Side-chain swaps in a minibinder against MepB

The starting design is a 78-residue helical minibinder that lays helices 2, 3 and 4 against the strands and loops of its target, the MepB protein from Bacilli. All structures and changes in binding described here come from computation, not measurement.

Target sequence: MSYQALLETEFGDFEIIRHEEQNNEYQGMVIQTTKDGSTIRTRLAKKTAKKEGYFVAFWEKNDQNTNVAFAEKNSPDFLCMVVIDNDLQGLFVIPKQILGEKGILSRAGRKGKMAARFYPAWCQNLNKTAQKTQSWQLAFFKTIKLED

Starting design: SLIETLKSPIARRAARIIRDVLRENGVDFAKFERAIVDEVRSSGANDPASLVAGVHDELEGELDANTMDGLMEALDRQ

Here is the predicted structure of the unmutated complex.
């Protein structure tokens, strides 16, 4: 399934509020669902060749041309990380408050991480740190089955 | 050095930025070199800022707060 098709499967009808130009290899968008008006920042996570997990950058240049992490207070309601790895496909849909608690999004007095690795349920042979990361991420993960 | 095994100039630049931050903060780079090079090689990122950010995430909990802040400052400049 394509990136757009997976988003449509998960969220139904939505409006693209904007395409996010910076770090465009992740095909970033902000979308708003028709059904309840939720706002979602989407990213296509990047497969890495020799390491389990999928990588996403979470930074942009500000008006002073400085790299900054996204802030929770002005982020969409959710972040959605889409994973497409041949037949293995799924999405993480994570409330911004959870990402703030985990230190990915900036909060008052604490800079965000600016990048993170995501571990779908099919990732195996993870080290202890990655296992801890996967364990909380899986609460927000959904596998998307391919139909015949 | 393991840095020189990285095929990408951007990857080598990111690894050198990280090395310099560790050394400036009194951290023995050799202790972390394998982990840093492996993360930079496998991250999938194509720019120095994202590569430094990925290493910062990978080494969280392994380095002291001043060194971690130094990585963030270097990332801000990329």
């Amino acid at each position: 399934m394509s990136y757009q098709a997976l988003l449509e499967t998960e969220f139904g009808d939505f409006e693209i509020i904007r395409h996010e130009e910076q770090n465009n290899e992740y095909q970033g968008m902000v979308i708003q669902t028709t059904k309840d008006g939720s706002t979602i920042r989407t990213r296509l996570a990047k497969k890495t060749a020799k390491k389990e997990g999928y990588f996403v950058a979470f930074w942009e240049k500000n008006d002073q041309n400085t790299n900054v992490a996204f802030a929770e207070k002005n982020s969409p309601d959710f972040l959605c990380m889409v994973v497409i790895d041949n037949d293995l496909q799924g999405l993480f849909v994570i409330p911004k408050q959870i990402l703030g608690e985990k230190g990915i999004l900036s909060r008052a007095g604490r800079k965000g991480k600016m990048a993170a690795r995501f571990y779908p349920a099919w990732c195996q042979n993870l080290n202890k740190t990655a296992q801890k990361t996967q364990s909380w991420q899986l609460a927000f993960f959904k596998t998307i089955k391919l139909e015949d | 050095s393991l840095i020189e095994t990285l095929k990408s100039p951007i990857a080598r630049r990111a690894a050198r930025i990280i090395r310099d931050v560790l050394r400036e903060n009194g951290v023995d780079f050799a202790k972390f070199e394998r982990a840093i090079v492996d993360e930079v090689r496998s991250s999938g990122a194509n720019d120095p800022a994202s590569l430094v950010a990925g290493v910062h995430d990978e080494l969280e909990g392994e380095l002291d707060a001043n060194t971690m802040d130094g990585l963030m400052e270097a990332l801000d400049r990329q």

Helix 3 supplies a set of small side chains: binder A49 rests on target W59, binder S50 touches target F55 and hydrogen bonds to W59, and binder A53 lies against target M114 and A115. Around them, the binder's acids meet the target's bases, E39 pairing with K51 and R117, E58 with K51, and both D57 and E60 with K113. On helix 4, binder M72, L75 and D76 cover target T66, N67, K111 and M114.

Each design is made from the best one so far, called the baseline, and is compared with it.

1. G44L puts leucine in a binder loop, where the glycine backbone hydrogen bonds to target K46. The design comes out behind in the prediction and has no reliable pose. Glycine allows backbone angles that leucine resists, and this loop may depend on them.

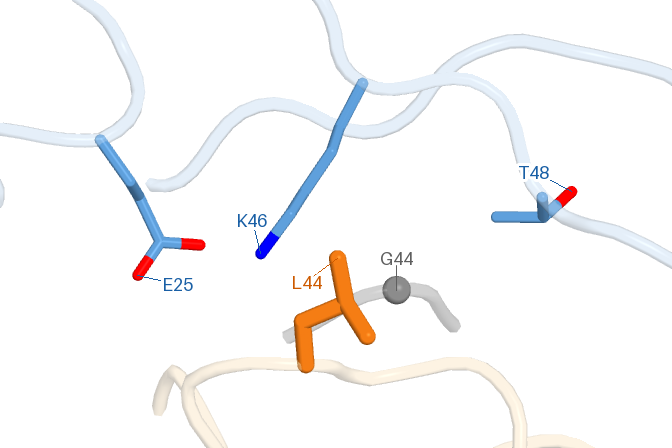
G44L is laid onto the baseline pose near target E25, K46 and T48, with the old side chain gray, the new one orange and target residues blue. Each close-up shows one of several predicted models, with close polar atoms joined by dashes; only those that persist from model to model count as bonds in the text.

2. D57H replaces a helix 3 aspartate that forms a salt bridge with target K113. The prediction puts it behind the baseline, without settling how it docks. Histidine is mostly neutral, so the lost charge pair is a likely cause.

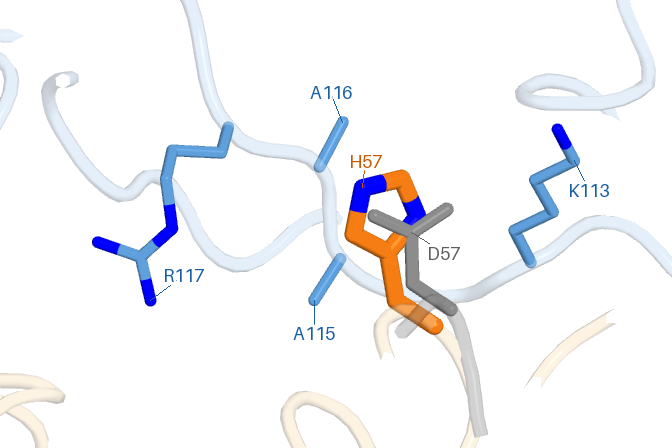
D57H is shown with target K113, A115, A116 and R117.

3. S43Y/E58D enlarges a helix 2 serine that grazes target T48, F55 and R117, and shortens the helix 3 glutamate paired with target K51. The pair comes out behind, its placement uncertain. Tyrosine may be too bulky, or aspartate too short to reach the lysine; the two effects cannot be separated.

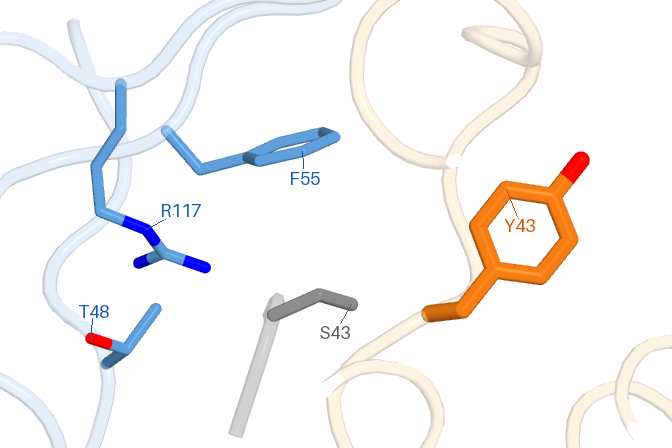
S43Y is overlaid on the baseline pose beside target T48, F55 and R117.

4. A49I enlarges the helix 3 alanine that rests on target W59. In the prediction this design falls behind, and no dependable complex forms. Isoleucine keeps the site nonpolar, which suggests that the difficulty is room beside the tryptophan ring.

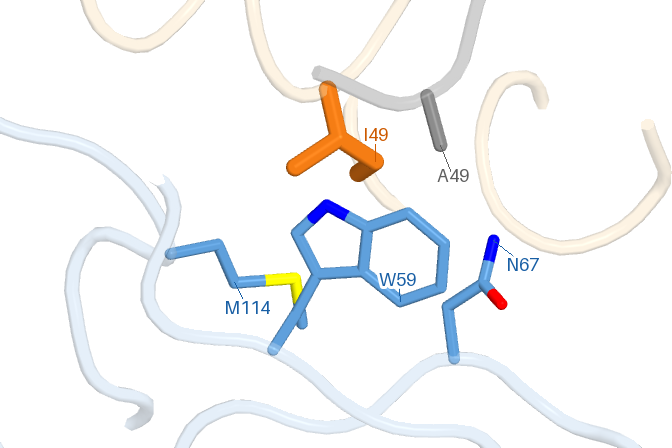
A49I appears with target W59, N67 and M114.

5. S43D puts an acid in place of the serine at the edge of target T48, F55 and R117. It comes out behind, with no clear binding arrangement. Although the arginine could offer a charge partner, a carboxylate may be costly to strip of water next to the phenylalanine.

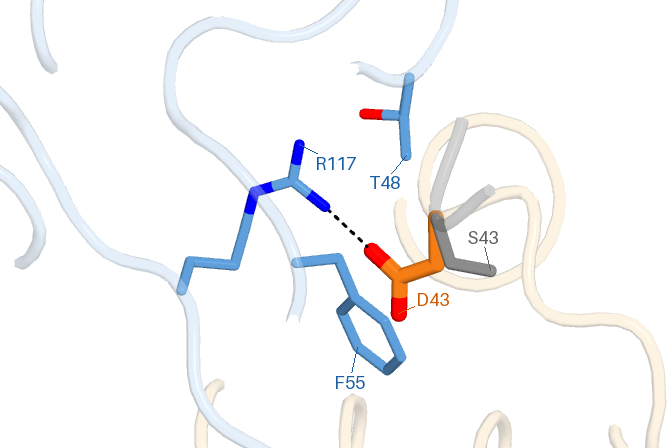
S43D is seen among target T48, F55 and R117.

6. E60Q changes a binder loop glutamate, salt bridged to target K113, into its amide. The design trails the baseline in the prediction and cannot be placed with confidence. Glutamine has nearly the same shape, so charge is probably what matters here.

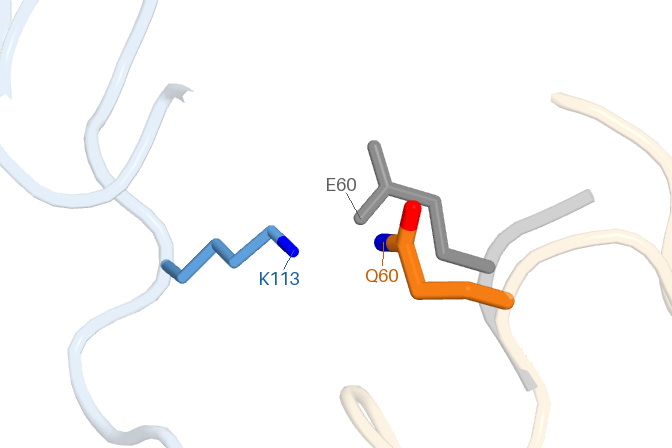
E60Q is drawn beside target K113.

7. D47N/S50E neutralizes a loop aspartate close to the like charge of target E25, and puts an acid at the serine touching target F55 and W59. Together they come out behind, with the pose unresolved. Any relief of repulsion may be outweighed by pushing a long, charged side chain against aromatic rings, though neither swap is tested alone.

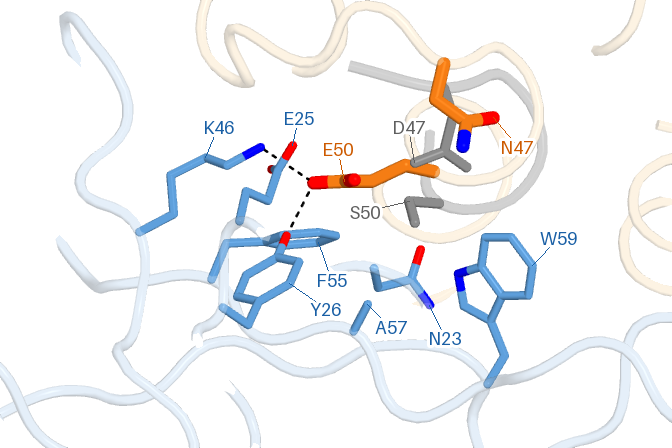
D47N/S50E is shown with target residues including E25, K46, F55 and W59.

8. E39Q removes the charge from the helix 2 glutamate that bridges target K51 and R117. The prediction places it behind and gives no trustworthy pose. An amide can still hydrogen bond, but this basic patch appears to need a true anion.

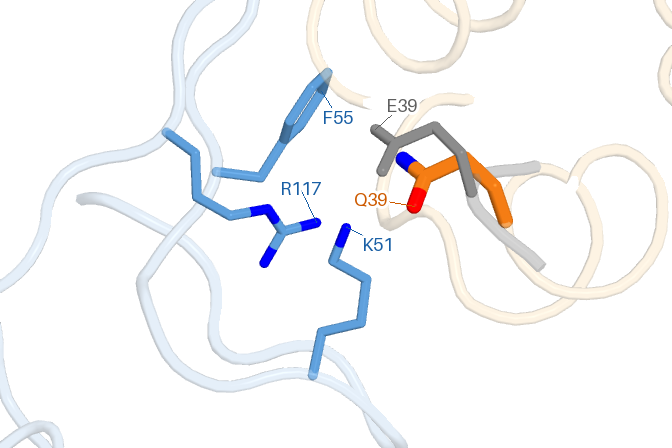
E39Q appears beside target K51, F55 and R117.

9. A53I adds bulk where helix 3 lies against target M114 and A115. This design comes out behind, and its contacts cannot be read reliably. A branched side chain may prop the helix away from a surface that alanine lets it approach.

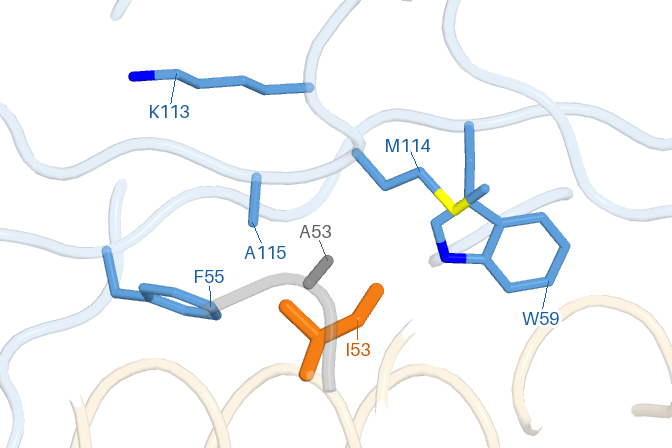
A53I is drawn with target F55, W59, M114 and A115.

10. L75A/D76A trims neighbors on helix 4. Both bond through their backbones to target N67; the leucine also touches target M114, while the aspartate touches target T66 and pairs with K111. The design comes out far ahead in the prediction and becomes the baseline. The alanines keep backbone bonds to N67, and A75 still meets M114, but the salt bridge goes, as does the contact of binder M72 with K111. Elsewhere, binder S42 gains a backbone bond to target A49, and binder D57 now touches target A116 and bonds to the backbone of R117. Smaller side chains may let the whole binder seat more closely, though neither swap can take the credit alone.

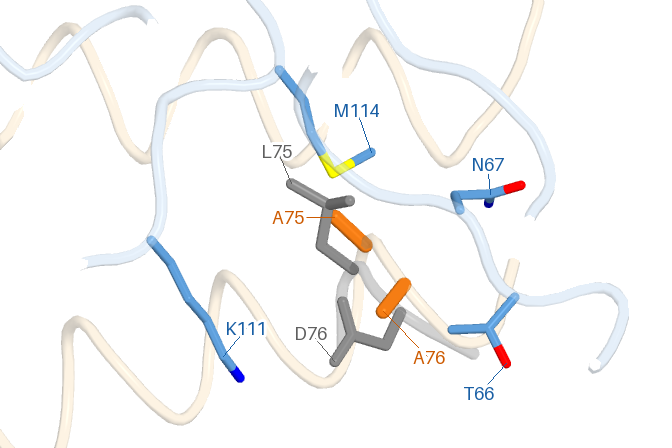
L75A/D76A is shown with target T66, N67, K111 and M114.

11. G54N gives a side chain to a helix 3 glycine that only brushes target F55 and A115. It comes out far behind the new baseline. The asparagine lies against F55, but binder S43 loses its packing on that ring, binder S42 its bond to target A49, and binder D57 its contact with target A116. The added atoms seem to act as a wedge.

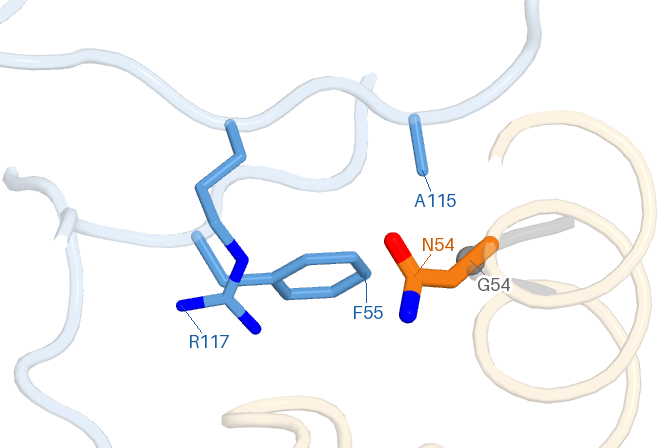
G54N is seen near target F55, A115 and R117.

12. D47F/A49W installs aromatic rings at a loop aspartate, now in light contact with target N23 and W59, and at the binder alanine resting on W59. The prediction leaves this design far behind, with no convincing pose. Crowding at binder position 49 would agree with A49I, although the phenylalanine may also contribute.

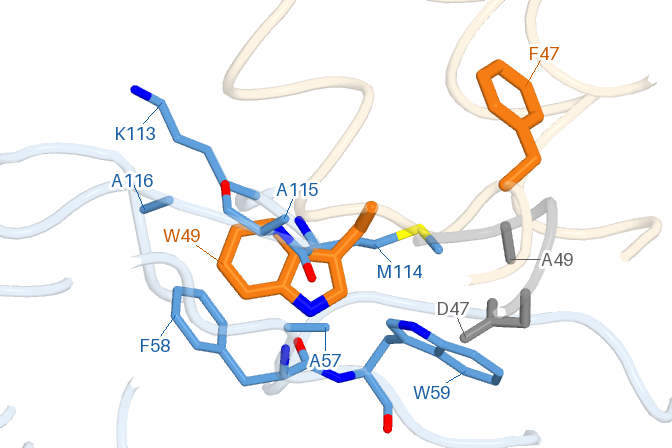
D47F/A49W is laid onto the baseline pose near target A57, F58, W59 and M114.

13. E39G/S50M removes the acid paired with target K51 and R117, along with the hydroxyl bonded to target W59. The combination comes out far behind and finds no definite docking position. Either loss could be responsible, and glycine may also loosen helix 2.

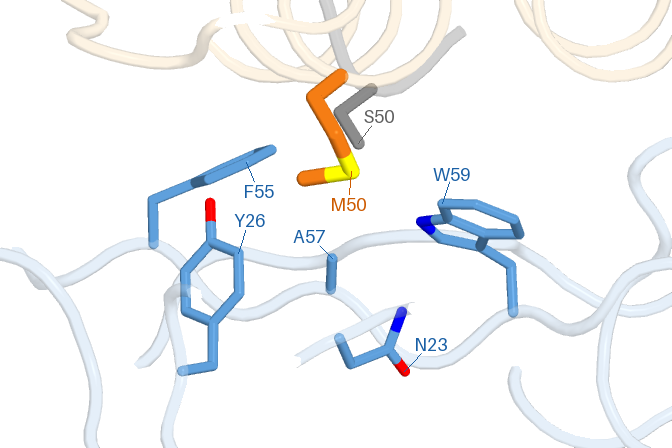
S50M is drawn with target Y26, F55, A57 and W59.

14. S50F exchanges only that serine, the hydrogen bond partner of target W59, for phenylalanine. It lands far behind in the prediction, with its pose in doubt. Taken with the glutamate and methionine designs, this suggests a site with space for a small hydroxyl and little more.

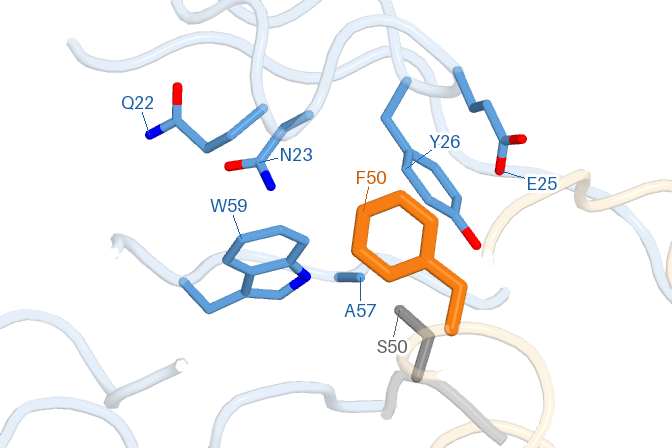
S50F appears among target N23, Y26, A57 and W59.

15. S43I places a branched hydrocarbon at the helix 2 serine, which in this baseline sits against target F55. The design comes out ahead in the prediction, and the swap joins L75A/D76A in the baseline. Isoleucine keeps the F55 contact; binder S42 adds a hydrogen bond to the backbone of target A49, while binder A76 loses part of its bonding to target N67. A moderate nonpolar side chain plausibly suits the ring better than a charged aspartate or a larger tyrosine, though those were tried on the starting design.

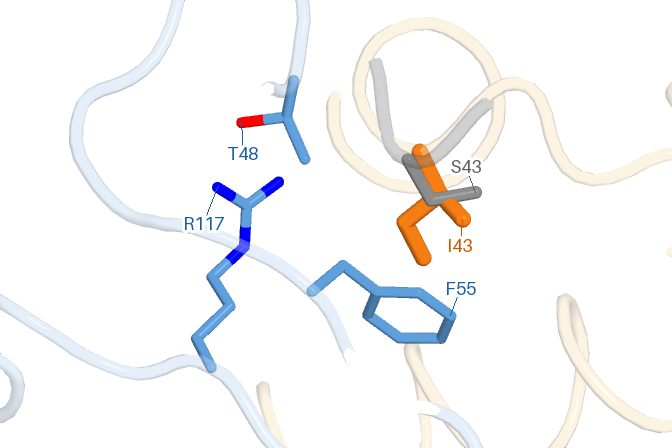
S43I is shown beside target T48, F55 and R117.

16. E39Y/A49H puts rings at the glutamate bridging target K51 and R117 and at the binder alanine against target W59. This design comes out far behind, with no secure placement. Lost charge and crowding both fit the earlier single swaps at these positions, but their shares are unknown.

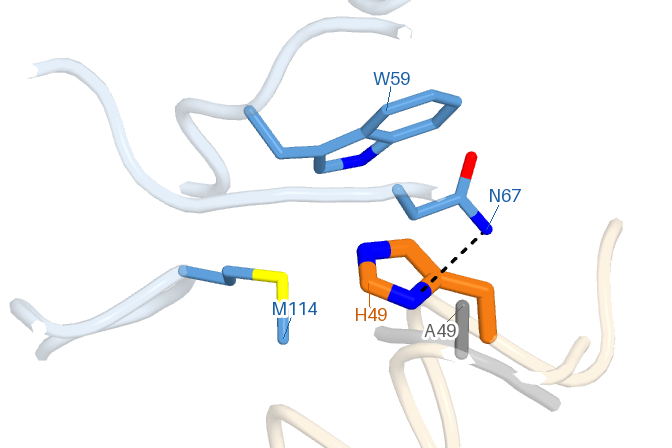
A49H is seen with target W59, N67 and M114.

17. E58K reverses the charge of the helix 3 glutamate paired with target K51. The prediction has it behind the baseline. The new lysine sits close to K51, so repulsion in place of a salt bridge is the likely explanation.

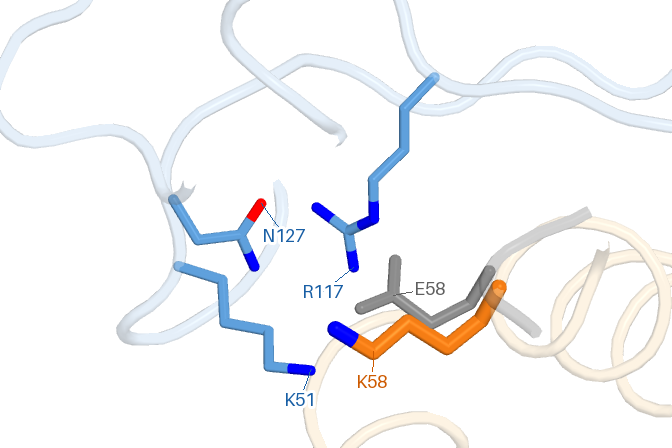
E58K is drawn near target K51, R117 and N127.

18. A45Q lengthens a loop alanine that just reaches target K46. It comes out about level in the prediction and is not carried forward. Its backbone bonds to K46 as that of binder G44 lets go, and binder N46 gains a hydrogen bond to target Y26. Meanwhile binder D47 nears the like charge of target E25, and binder S42 loses its added bond to target A49. These gains and losses may simply cancel.

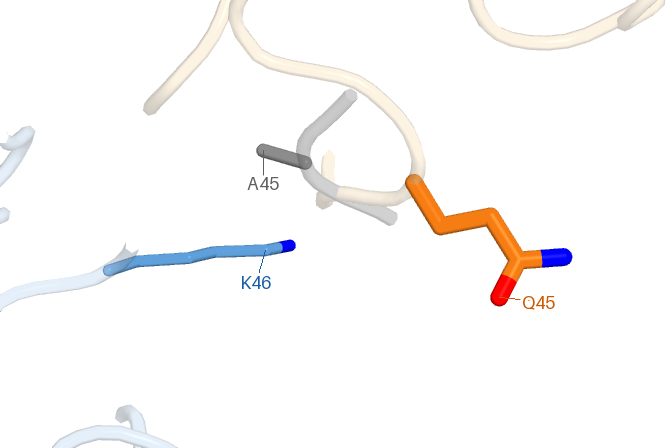
A45Q appears next to target K46.

19. S42A/A76D removes the hydroxyl from a helix 2 serine that bonds to target A49 and R117 and touches K51. It also restores aspartate where the helix 4 backbone bonds to target N67. The design comes out far behind in the prediction. Binder A42 keeps the backbone bond and the K51 contact but loses the side-chain hydrogen bonds. Binder D76 regains its salt bridge to target K111 and fuller bonding to N67, binder N46 bonds to target E25, and binder E58 pairs with target R117. New contacts evidently need not improve a design: the missing hydroxyl, the returning aspartate or both may outweigh them.

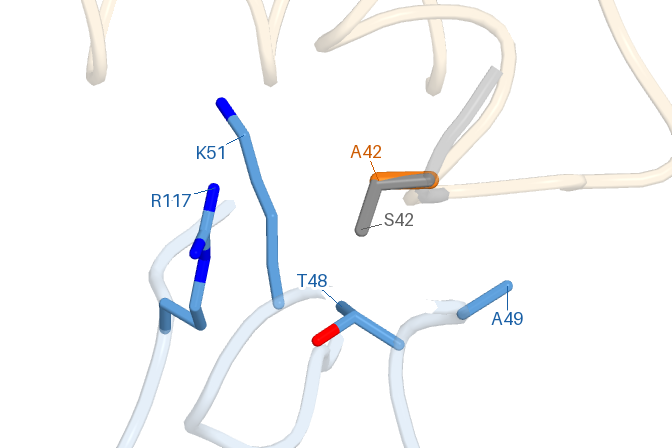
S42A is shown with target T48, A49, K51 and R117.

The best design overall is design 15, which carries S43I/L75A/D76A. It comes out far ahead of the start in the prediction, and its interface is modelled with confidence.

Final design: SLIETLKSPIARRAARIIRDVLRENGVDFAKFERAIVDEVRSIGANDPASLVAGVHDELEGELDANTMDGLMEAAARQ

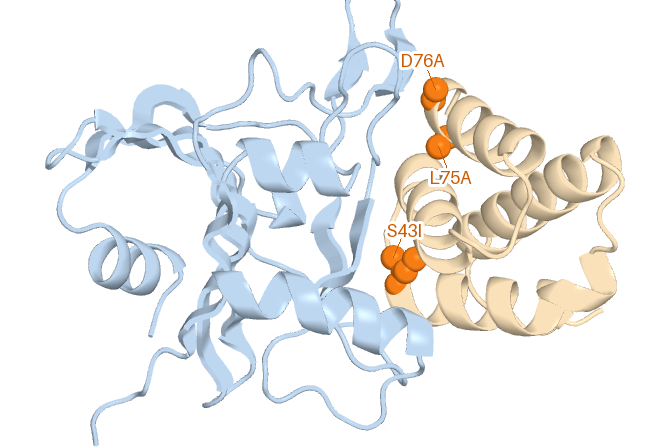
The whole final complex shows the target in pale blue and the binder in pale orange, with the side chains that differ from the start as orange spheres.

Against MepB, the predictions favor a binder that meets the basic residues with acids: E39 facing target K51 and R117, E58 facing K51, and D57 and E60 facing K113. Neutralizing or reversing these charges is expected to weaken binding. Along helix 3 they favor small residues, with binder A49, S50, A53 and G54 lying close to target F55, W59, M114 and A115, and the serine bonding to the tryptophan. Bulk is best avoided on this face, even when it is hydrophobic.

The place where a larger side chain is favored is binder position 43, with isoleucine against target F55 and preferably no acid. Beside it, the predictions support keeping glycine at 44 and probably the hydrogen-bonding serine at 42. On helix 4 they favor alanines at 75 and 76, taken as a pair, which hold target N67 through the backbone and do without the salt bridge to target K111.